# Editing an antibody Fv against a Pseudomonas histidine kinase

The target is a histidine kinase from Pseudomonas, possibly just one domain of it.

Target sequence: MSRNNIQQLQGTEAWYSLLQDRAALLANPGAHHSVLITEARKLYSGNTIDRDELSDMLEQADGALSYAVEALLDGHESD

Starting Fv, with heavy (H:) and light (L:) chains each numbered sequentially: VH: QVKLVQSGAEVKKPGASVKVSCKASGYPFRSYKFAWVRQAPGQGLEWIGEILIYLGQTNYAQKFQGRATMTADTSTSTVYMELSSLRSEDTAVYYCARVHFSLAYLGVWGQGTTVTVSS VL: DIQMTQSPSSLSASVGDRVTITCQASQDIDKFLNWYQQKPGKAPKLLIYYAELLQSGVPSRFSGSGSGTDYTFTISSLQPEDIATYYCQQSYSDSYTFGGGTKVEIK

Backbone model:
């Protein structure tokens, strides 16, 4: 299997695919956010992205969390 | 732009309780964690605990277990911290702060609430 | 709890000087280390998070570095408005702890 080669060549693309995975995000916003943070940190530690790119990705992950929590809570009955 | 506005100064006697409020303005509120940090006169910063709003989950420093209680009211975007069995060493400025969910940095701070405990 | 040893407790330096503050954690904290500035009578302000990332709006003369147990905060060219107390804070464990602070003065 060439799985390792594909992941190395598409690391940043894979991360943005995770960011855009609405189903996974809405299923468990906190858990999915933690995956986004962990994977961004891996890309940074592996020198695939620089510190500015890491900062931008962390902000995007925060935005996804906010959006998902608001979407789920708006679907619940409230007073 | 998120702003945190805290309730006013409190003067209490030993043995009493105090409840400090922290109102968040700016959207969204429910997806964040909020922490309380205090600072005694001339001293450093001391973390008391945090609350994750949408789950209602709390986590307290061991020193404050059993004395500190954190709650939130999502309809008013307000976080509360109540400290019971007050002693003179609880005299401090109490800050609320918004906490990043995974990296746990305190990115936005309230102005502080002075609590004075005197006999 | 993870103990944070911050050094020095105070320092005095001239405008334009490079200022260095260190924090040592009692265990590896994997870059979960944040730096705050507190001016007299004011709430703390986040400057640096995750050891080396600048918060939005923070001047580039502020920087951080480090890994494992040893972390460094640097002001490359001290300005008069940098008079403050600086704190590190670990966010690795469930019970966050702050360093003791470093008071920075001019002269």
């Amino acid at each position: 299997m060439s799985r390792n080669n594909i992941q190395q060549l598409q690391g940043t693309e894979a991360w943005y695919s995770l960011l855009q995975d609405r189903a996974a995000l809405l299923a468990n916003p906190g858990a999915h956010h933690s995956v986004l943070i962990t994977e961004a940190r891996k890309l940074y530690s592996g020198n695939t992205i620089d510190r500015d790119e890491l900062s931008d990705m962390l902000e995007q992950a925060d935005g996804a969390l906010s959006y998902a929590v608001e979407a789920l809570l708006d679907g619940h009955e409230s007073d | 732009q998120v702003k945190l506005v805290q309730s006013g100064a409190e003067v209490k006697k030993p043995g009493a309780s105090v409840k400090v409020s922290c109102k968040a303005s700016g959207y969204p509120f429910r997806s964040y964690k909020f922490a309380w940090v205090r600072q005694a006169p001339g001293q450093g910063l001391e973390w008391i605990g945090e609350i994750l709003i949408y789950l209602g989950q709390t986590n307290y420093a061991q020193k404050f277990q059993g004395r500190a209680t954190m709650t939130a009211d999502t309809s008013t975007s307000t976080v509360y911290m109540e400290l019971s069995s007050l002693r003179s060493e609880d005299t401090a400025v109490y800050y609320c702060a918004r906490v990043h969910f995974s990296l746990a940095y305190l990115g936005v701070w309230g102005q502080g609430t002075t609590v004075t405990v005197s006999s | 709890d993870i103990q944070m040893t911050q050094s020095p407790s105070s320092l005095s330096a001239s405008v334009g000087d490079r200022v260095t503050i260190t924090c040592q954690a009692s265990q590896d904290i994997d870059k979960f280390l944040n730096w705050y500035q507190q001016k007299p009578g004011k709430a703390p302000k986040l400057l640096i998070y995750y050891a080396e990332l600048l918060q939005s709006g923070v001047p580039s003369r502020f920087s951080g570095s480090g890994s494992g147990t040893d972390y460094t905060f640097t002001i490359s060219s001290l300005q008069p408005e940098d008079i403050a107390t600086y704190y590190c804070q670990q966010s690795y464990s469930d019970s966050y702890t702050f360093g003791g602070g470093t008071k920075v003065e001019i002269k």

Nothing here rests on measured affinities; the structures and binding outcomes are all predictions.

## Step 1: H:Pro28Ser

The H:Pro28Ser variant is predicted to bind the target less strongly than the starting design. The edit replaces a rigid proline in CDR-H1 with a small, polar, more flexible residue. Neither version has a reliable placement on the target, so there are no contacts to explain the drop. The starting sequence remains the working design.

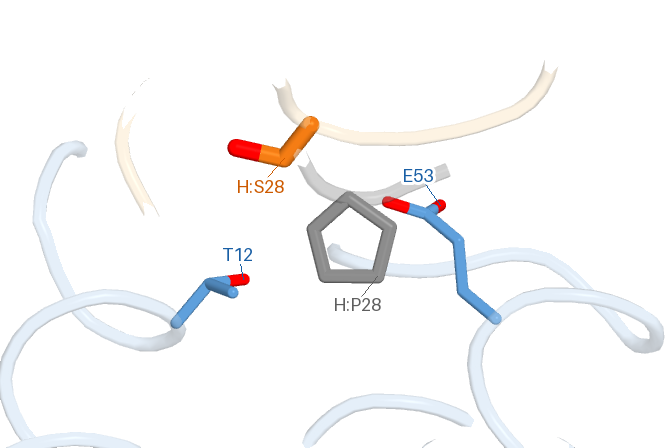
H:Pro28Ser near target Thr12 and Glu53, with the old binder laid onto the new pose; in close-ups the old side chain is gray, the new one orange and target residues blue. Only one of the repeated predictions is pictured each time, with dashes for its possible hydrogen bonds; the text counts only contacts that most of the models share.

## Step 2: H:Pro28Ser and L:Asp94Tyr

With H:Pro28Ser and L:Asp94Tyr together, predicted binding is worse. The light-chain edit trades a negative charge in CDR-L3 for a large aromatic ring. Tyrosine is common in antibody binding sites, but the complex stays too uncertain to assign it a partner. It does not rescue the serine edit, and both are dropped.

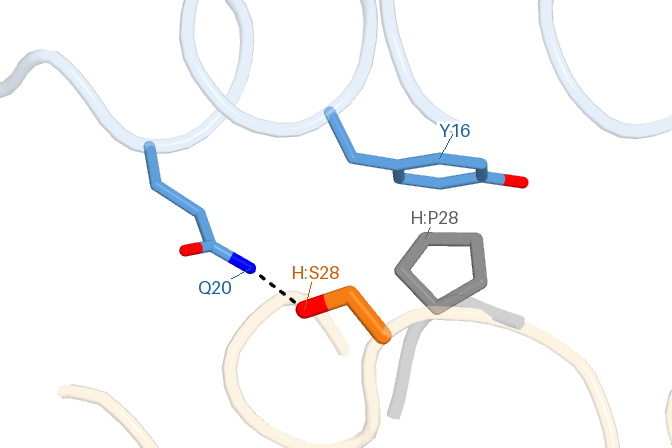
H:Pro28Ser near target Tyr16 and Gln20, with the old binder laid onto the new pose.

## Step 3: L:Ser95Pro

With L:Ser95Pro included, the binder is expected to underperform the working design. Proline restricts the CDR-L3 backbone and removes an amide hydrogen, which can either steady a loop or distort it. Without a dependable binding mode before or after, we can't tell what it does here. The serine stays.

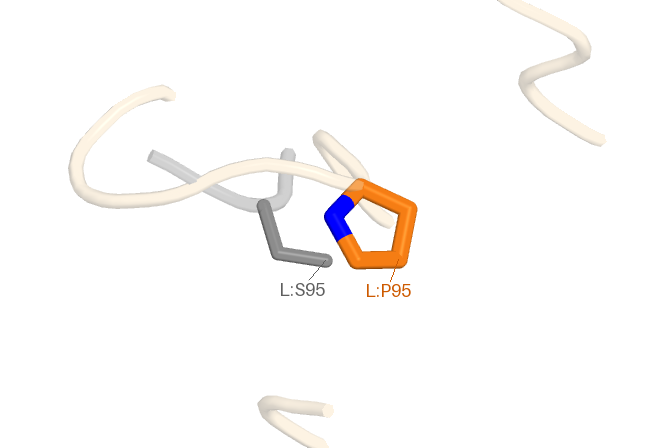
L:Ser95Pro, with no target residue close enough to be drawn.

## Step 4: H:Pro28Ser and L:Tyr92Asp

The variant carrying H:Pro28Ser and L:Tyr92Asp is modelled as binding less strongly than the working design. This time CDR-L3 loses an aromatic ring and gains a charge, and the placement is still unresolved. Since the serine edit is unfavorable alone, the aspartate can't be judged separately. Neither is kept.

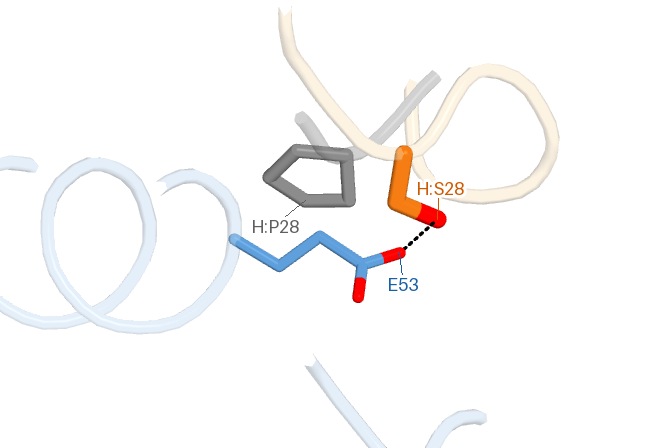
H:Pro28Ser near target Glu53, with the old binder laid onto the new pose.

## Step 5: H:Leu103Thr and H:Leu106Ala

Under H:Leu103Thr and H:Leu106Ala, predicted binding is far better. Both edits shrink leucines in CDR-H3, and the Fv now settles into a well-defined position against the target's helices.

The new side chains themselves touch very little. H:Thr103 only grazes target Leu58, and H:Ala106 has no consistent partner. A plausible reading is that removing bulk lets the loop take a shape that fits, so the surrounding residues can make their contacts. We can't say which edit matters more, because they arrive together. Both go into the working design.

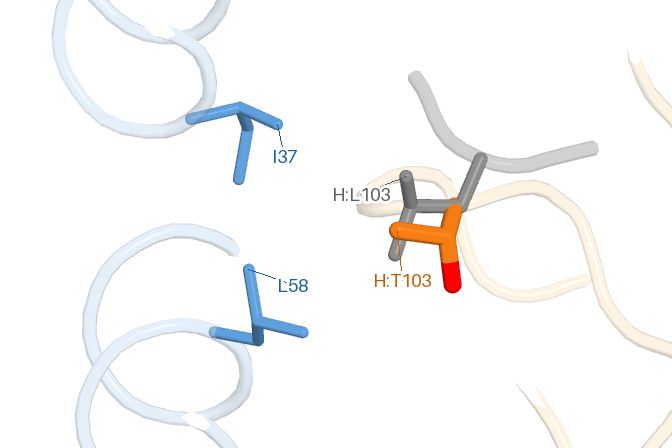
H:Leu103Thr with target Ile37 and Leu58.

## Step 6: L:Leu53Asp

As long as L:Leu53Asp is present, the binder is predicted to fall far short of the working design. In CDR-L2, L:Leu53 rests against target Arg51 and Leu54. With aspartate there, the complex loses its defined placement.

An acid beside an arginine can look attractive, but arginine also has a hydrocarbon stem, and together with target Leu54 that offers a greasy surface. Aspartate probably covers it poorly and is costly to pull out of water. The leucine stays.

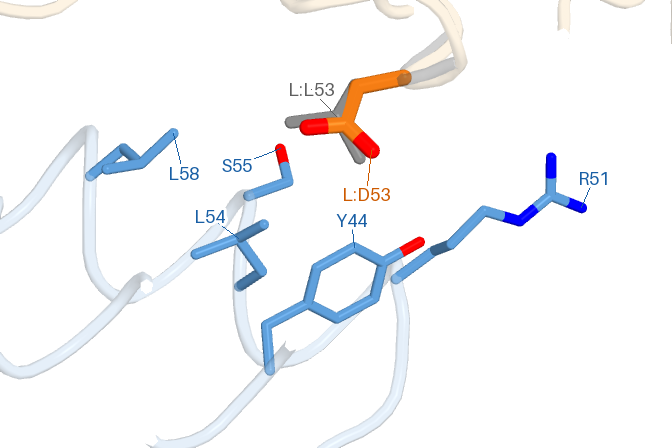
L:Leu53Asp with target Tyr44, Arg51, Leu54, Ser55 and Leu58, with the variant laid onto the earlier design's pose.

## Step 7: H:Phe101His

The H:Phe101His variant is computed to bind more strongly than the working design. This CDR-H3 position lies against target Leu65 both before and after, so the contacts don't explain the gain. Histidine keeps a flat ring while being smaller and more polar, which may suit a spot that also has target His33 and Asp62 nearby, though no new hydrogen bond shows up. The edit is carried forward.

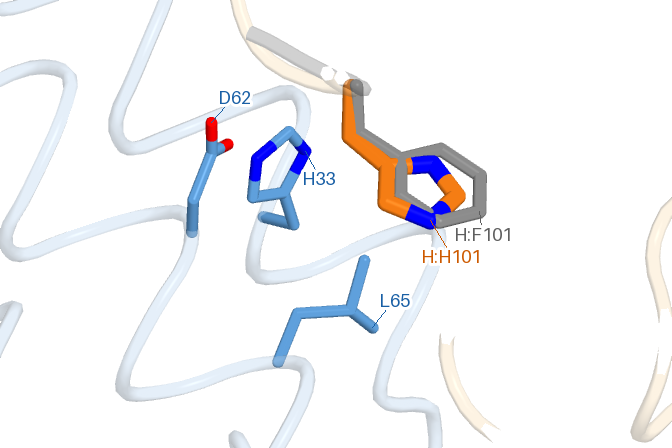
H:Phe101His with target His33, Asp62 and Leu65.

## Step 8: H:Tyr32Asp and L:Glu52Gln

With H:Tyr32Asp and L:Glu52Gln, modelled binding is far worse, and the Fv no longer docks convincingly. In the working design, H:Tyr32 in CDR-H1 just brushes target Ser66. L:Glu52 in CDR-L2 does more: it lies against target Tyr44, hydrogen-bonds to it and forms a salt bridge with target Arg51.

Glutamine has nearly the same shape as glutamate but no charge, so losing the salt bridge is a natural suspect. However, replacing the tyrosine could disturb CDR-H1 and adds a negative charge near an acidic stretch of the target. The two effects can't be separated, and both edits are discarded.

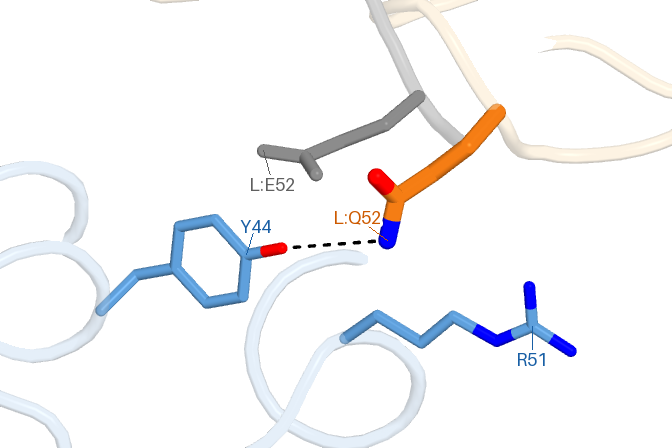
L:Glu52Gln with target Tyr44 and Arg51.

## Step 9: H:His101Leu and H:Ser102Asn

A binder that includes H:His101Leu and H:Ser102Asn is expected to trail the working design by a wide margin. Beforehand, H:His101 contacts target Leu65, while H:Ser102 nestles against target Ile37 and Leu58 and hydrogen-bonds through its backbone to target Asp62. Afterwards, no trustworthy binding mode remains.

A backbone bond needs the loop to sit close to the target, and the larger asparagine could push it away. Leucine also gives up the flat ring that both phenylalanine and histidine offer at H:101. Either edit or both could be responsible, and neither is kept.

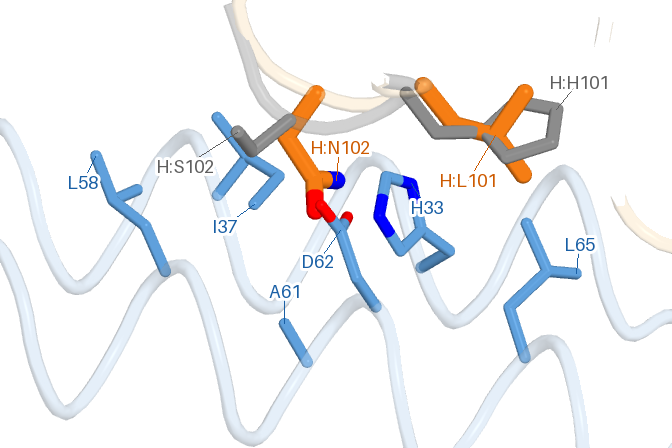
H:Ser102Asn and H:His101Leu with target His33, Ile37, Leu58, Ala61, Asp62 and Leu65, with the variant laid onto the earlier design's pose.

## Step 10: L:Glu52Ser

The L:Glu52Ser variant is predicted to bind far less strongly than the working design. The glutamate's interactions with target Tyr44 and Arg51 give way to an uncertain placement of the whole Fv. Serine is neutral and probably too short to reach either partner.

This single edit shows that the position matters in its own right. Serine and the glutamine of step 8 both lack the negative charge, which fits an important role for the salt bridge, although length may count too. The glutamate stays.

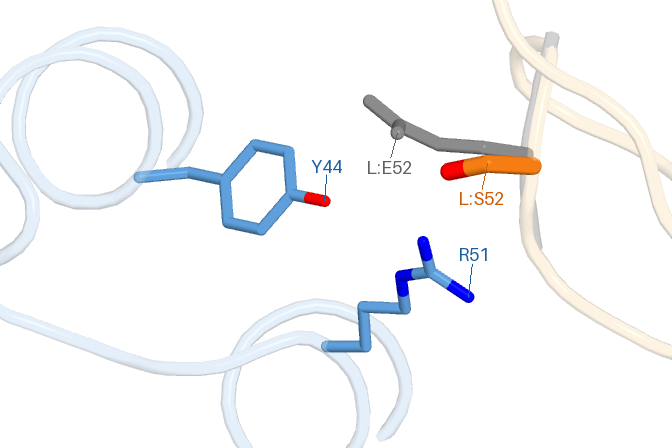
L:Glu52Ser with target Tyr44 and Arg51, with the variant laid onto the earlier design's pose.

## Step 11: H:Tyr54Phe and L:Leu53Phe

Under H:Tyr54Phe and L:Leu53Phe, computed binding is far worse. H:Tyr54 in CDR-H2 normally leans on target Val69, and L:Leu53 on target Arg51 and Leu54. The variant has no clear position on the target.

The heavy-chain edit removes only a hydroxyl with no identified hydrogen bond to the target, while the light-chain edit puts a bulky ring in place of a branched side chain. Taken with step 6, this may mean L:53 needs leucine's shape as well as its hydrophobicity, but an effect from H:Tyr54Phe can't be excluded. Both are dropped.

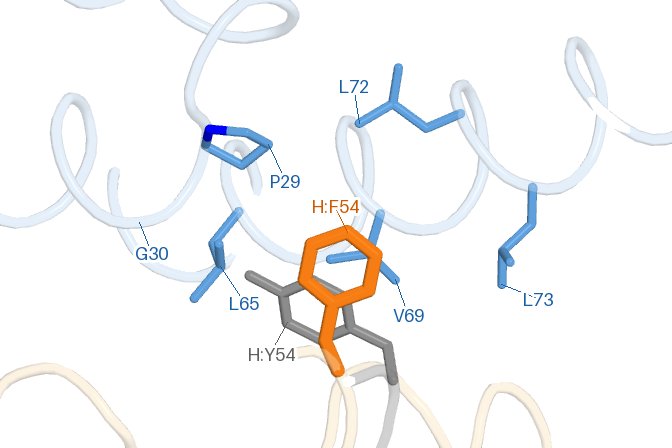
H:Tyr54Phe with target Pro29, Gly30, Leu65, Val69, Leu72 and Leu73.

## Step 12: H:Ser31Asn

With H:Ser31Asn included, the binder is predicted to underperform the working design by a long way. H:Ser31 in CDR-H1 hydrogen-bonds to target Ser66 and fits against both that residue and target Val69. With asparagine, the docking becomes unreliable.

Asparagine can also make hydrogen bonds, but it needs more room and holds its polar atoms farther from the backbone. The likely lesson is that this close approach to the helix needs a small side chain. The serine stays.

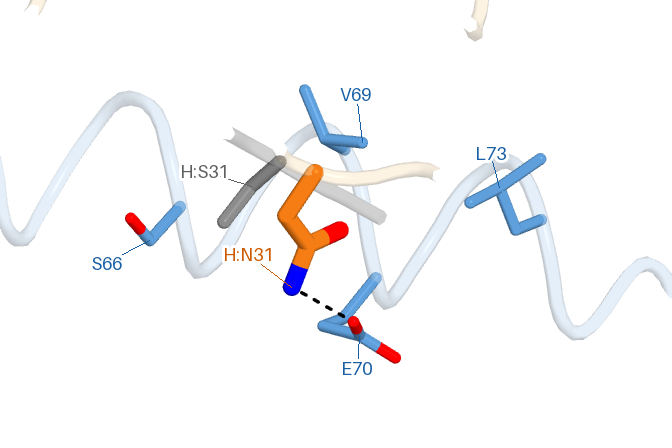
H:Ser31Asn with target Ser66, Val69, Glu70 and Leu73.

## Step 13: L:Tyr49His

The L:Tyr49His variant is modelled as binding about as strongly as the working design. This framework residue sits just before CDR-L2, where the tyrosine hydrogen-bonds to target Ser55. The shorter histidine loses that bond and only skims target Leu58.

Elsewhere, H:Ser102 gains a hydrogen bond to target Asp62. The changes may offset each other, or the bond to target Ser55 may simply be worth little. With no clear advantage for histidine, the working design keeps tyrosine.

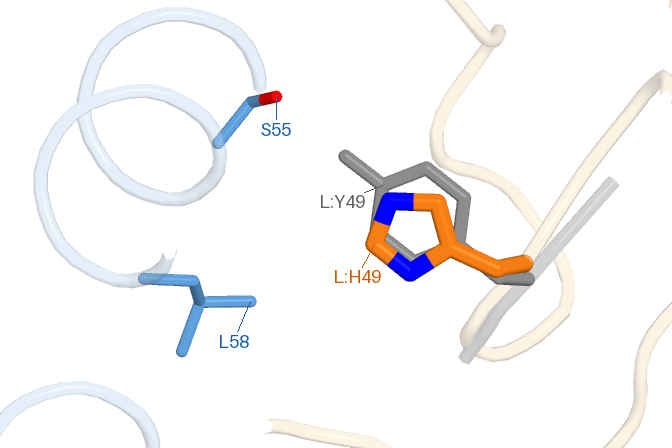
L:Tyr49His with target Ser55 and Leu58.

## Step 14: H:His100Met

Under H:His100Met, predicted binding is better. Both side chains at this CDR-H3 position make only marginal contact with target Asp62, and in the variant L:Tyr50 even stops resting against target Tyr44. The contacts therefore don't account for the improvement. Flexible, nonpolar methionine might sit better within the antibody and support the loop, but that is a guess. The edit joins the working design.

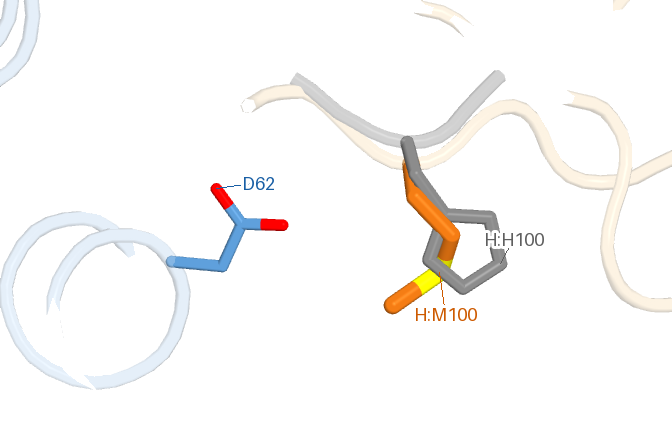
H:His100Met with target Asp62.

## Step 15: H:Pro28Leu and L:Asp30Ser

With H:Pro28Leu and L:Asp30Ser in place, the binder is expected to underperform the working design. H:Pro28 contacts target Ser66 and Glu70, whereas leucine keeps only the Glu70 contact. In CDR-L1, L:Asp30 forms a salt bridge with target Arg41, which serine hardly reaches.

The binding mode survives, but each edit gives up an interaction, and either loss could explain the decline. Serine at H:28 was also unfavorable in step 1, so the proline may help hold CDR-H1 in shape. Neither edit is kept.

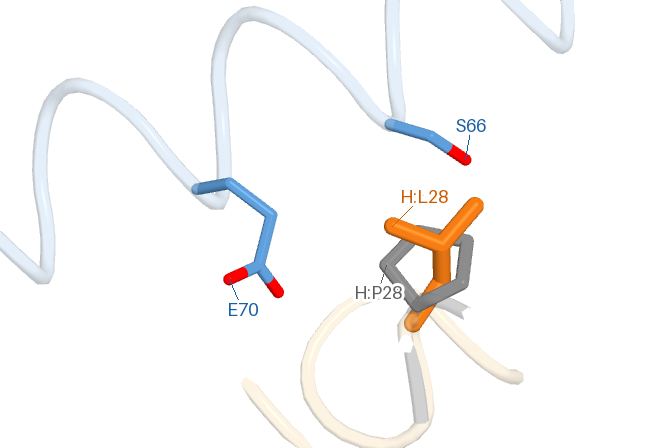
H:Pro28Leu with target Ser66 and Glu70.

## Step 16: H:Ser31Asn and L:Leu53Asp

The variant combining H:Ser31Asn and L:Leu53Asp is predicted to bind far less strongly than the working design. It replaces the serine that fits against target Ser66 and Val69 and the leucine that covers target Arg51 and Leu54, and no dependable placement is left. Each edit was very unfavorable alone, in steps 12 and 6, and nothing suggests that they compensate for each other. Both are discarded.

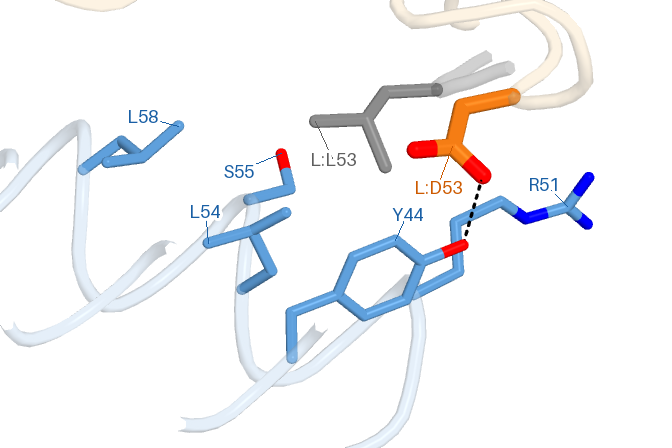
L:Leu53Asp with target Tyr44, Arg51, Leu54, Ser55 and Leu58.

## The resulting design

The best design is the one from step 14, carrying H:His100Met, H:Phe101His, H:Leu103Thr and H:Leu106Ala, all in CDR-H3. It is predicted to bind far better than the start, and its interface is modelled with confidence.

Final sequence: VH: QVKLVQSGAEVKKPGASVKVSCKASGYPFRSYKFAWVRQAPGQGLEWIGEILIYLGQTNYAQKFQGRATMTADTSTSTVYMELSSLRSEDTAVYYCARVMHSTAYAGVWGQGTTVTVSS VL: DIQMTQSPSSLSASVGDRVTITCQASQDIDKFLNWYQQKPGKAPKLLIYYAELLQSGVPSRFSGSGSGTDYTFTISSLQPEDIATYYCQQSYSDSYTFGGGTKVEIK

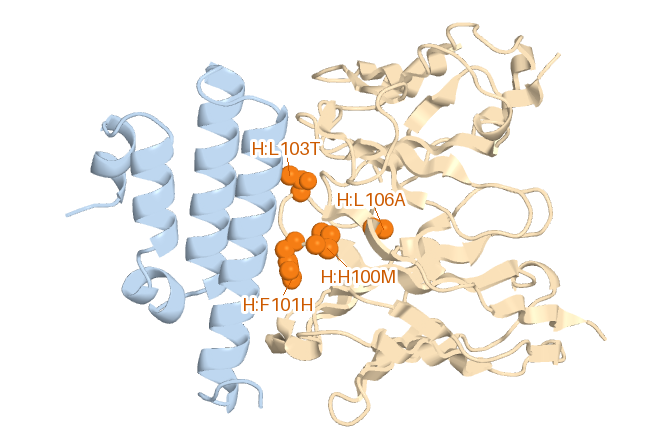
The whole final complex, with the target pale blue, the binder pale orange and the side chains that differ from the start shown as orange spheres.

## What this target wants from a binder

The predictions favor a light chain that pairs acids with the target's arginines: L:Glu52 with Arg51 and Tyr44, and L:Asp30 with Arg41. L:Phe32 and L:Tyr50 lay aromatic rings against target Arg41, and L:Tyr50 also hydrogen-bonds to it and touches target Leu54. L:Leu53 provides nonpolar cover for target Arg51 and Leu54. L:Tyr49 bonds to target Ser55, though histidine does about as well.

In CDR-H3, they favor histidine over phenylalanine against target Leu65, and the small H:Ser102 beside target Ile37 and Leu58, with its backbone bonded to target Asp62. Methionine at H:100 and the smaller pair at H:103 and H:106 help despite little direct contact, perhaps by shaping the loop.

Farther along the target helix, H:Ser31 fits against Ser66 and Val69, H:Pro28 meets Ser66 and Glu70, and H:Tyr54 covers Val69. H:Arg30 touches target Leu73 and supplies a positive charge for target Glu70 and Asp74, although no edit tests it.

The clearest things to avoid, by these predictions, are losing the glutamate at L:52, putting an acid at L:53 and enlarging H:Ser31 to asparagine. Extra bulk at H:102 or L:53 and loss of the charge at L:30 also look risky, but that evidence comes only from paired edits.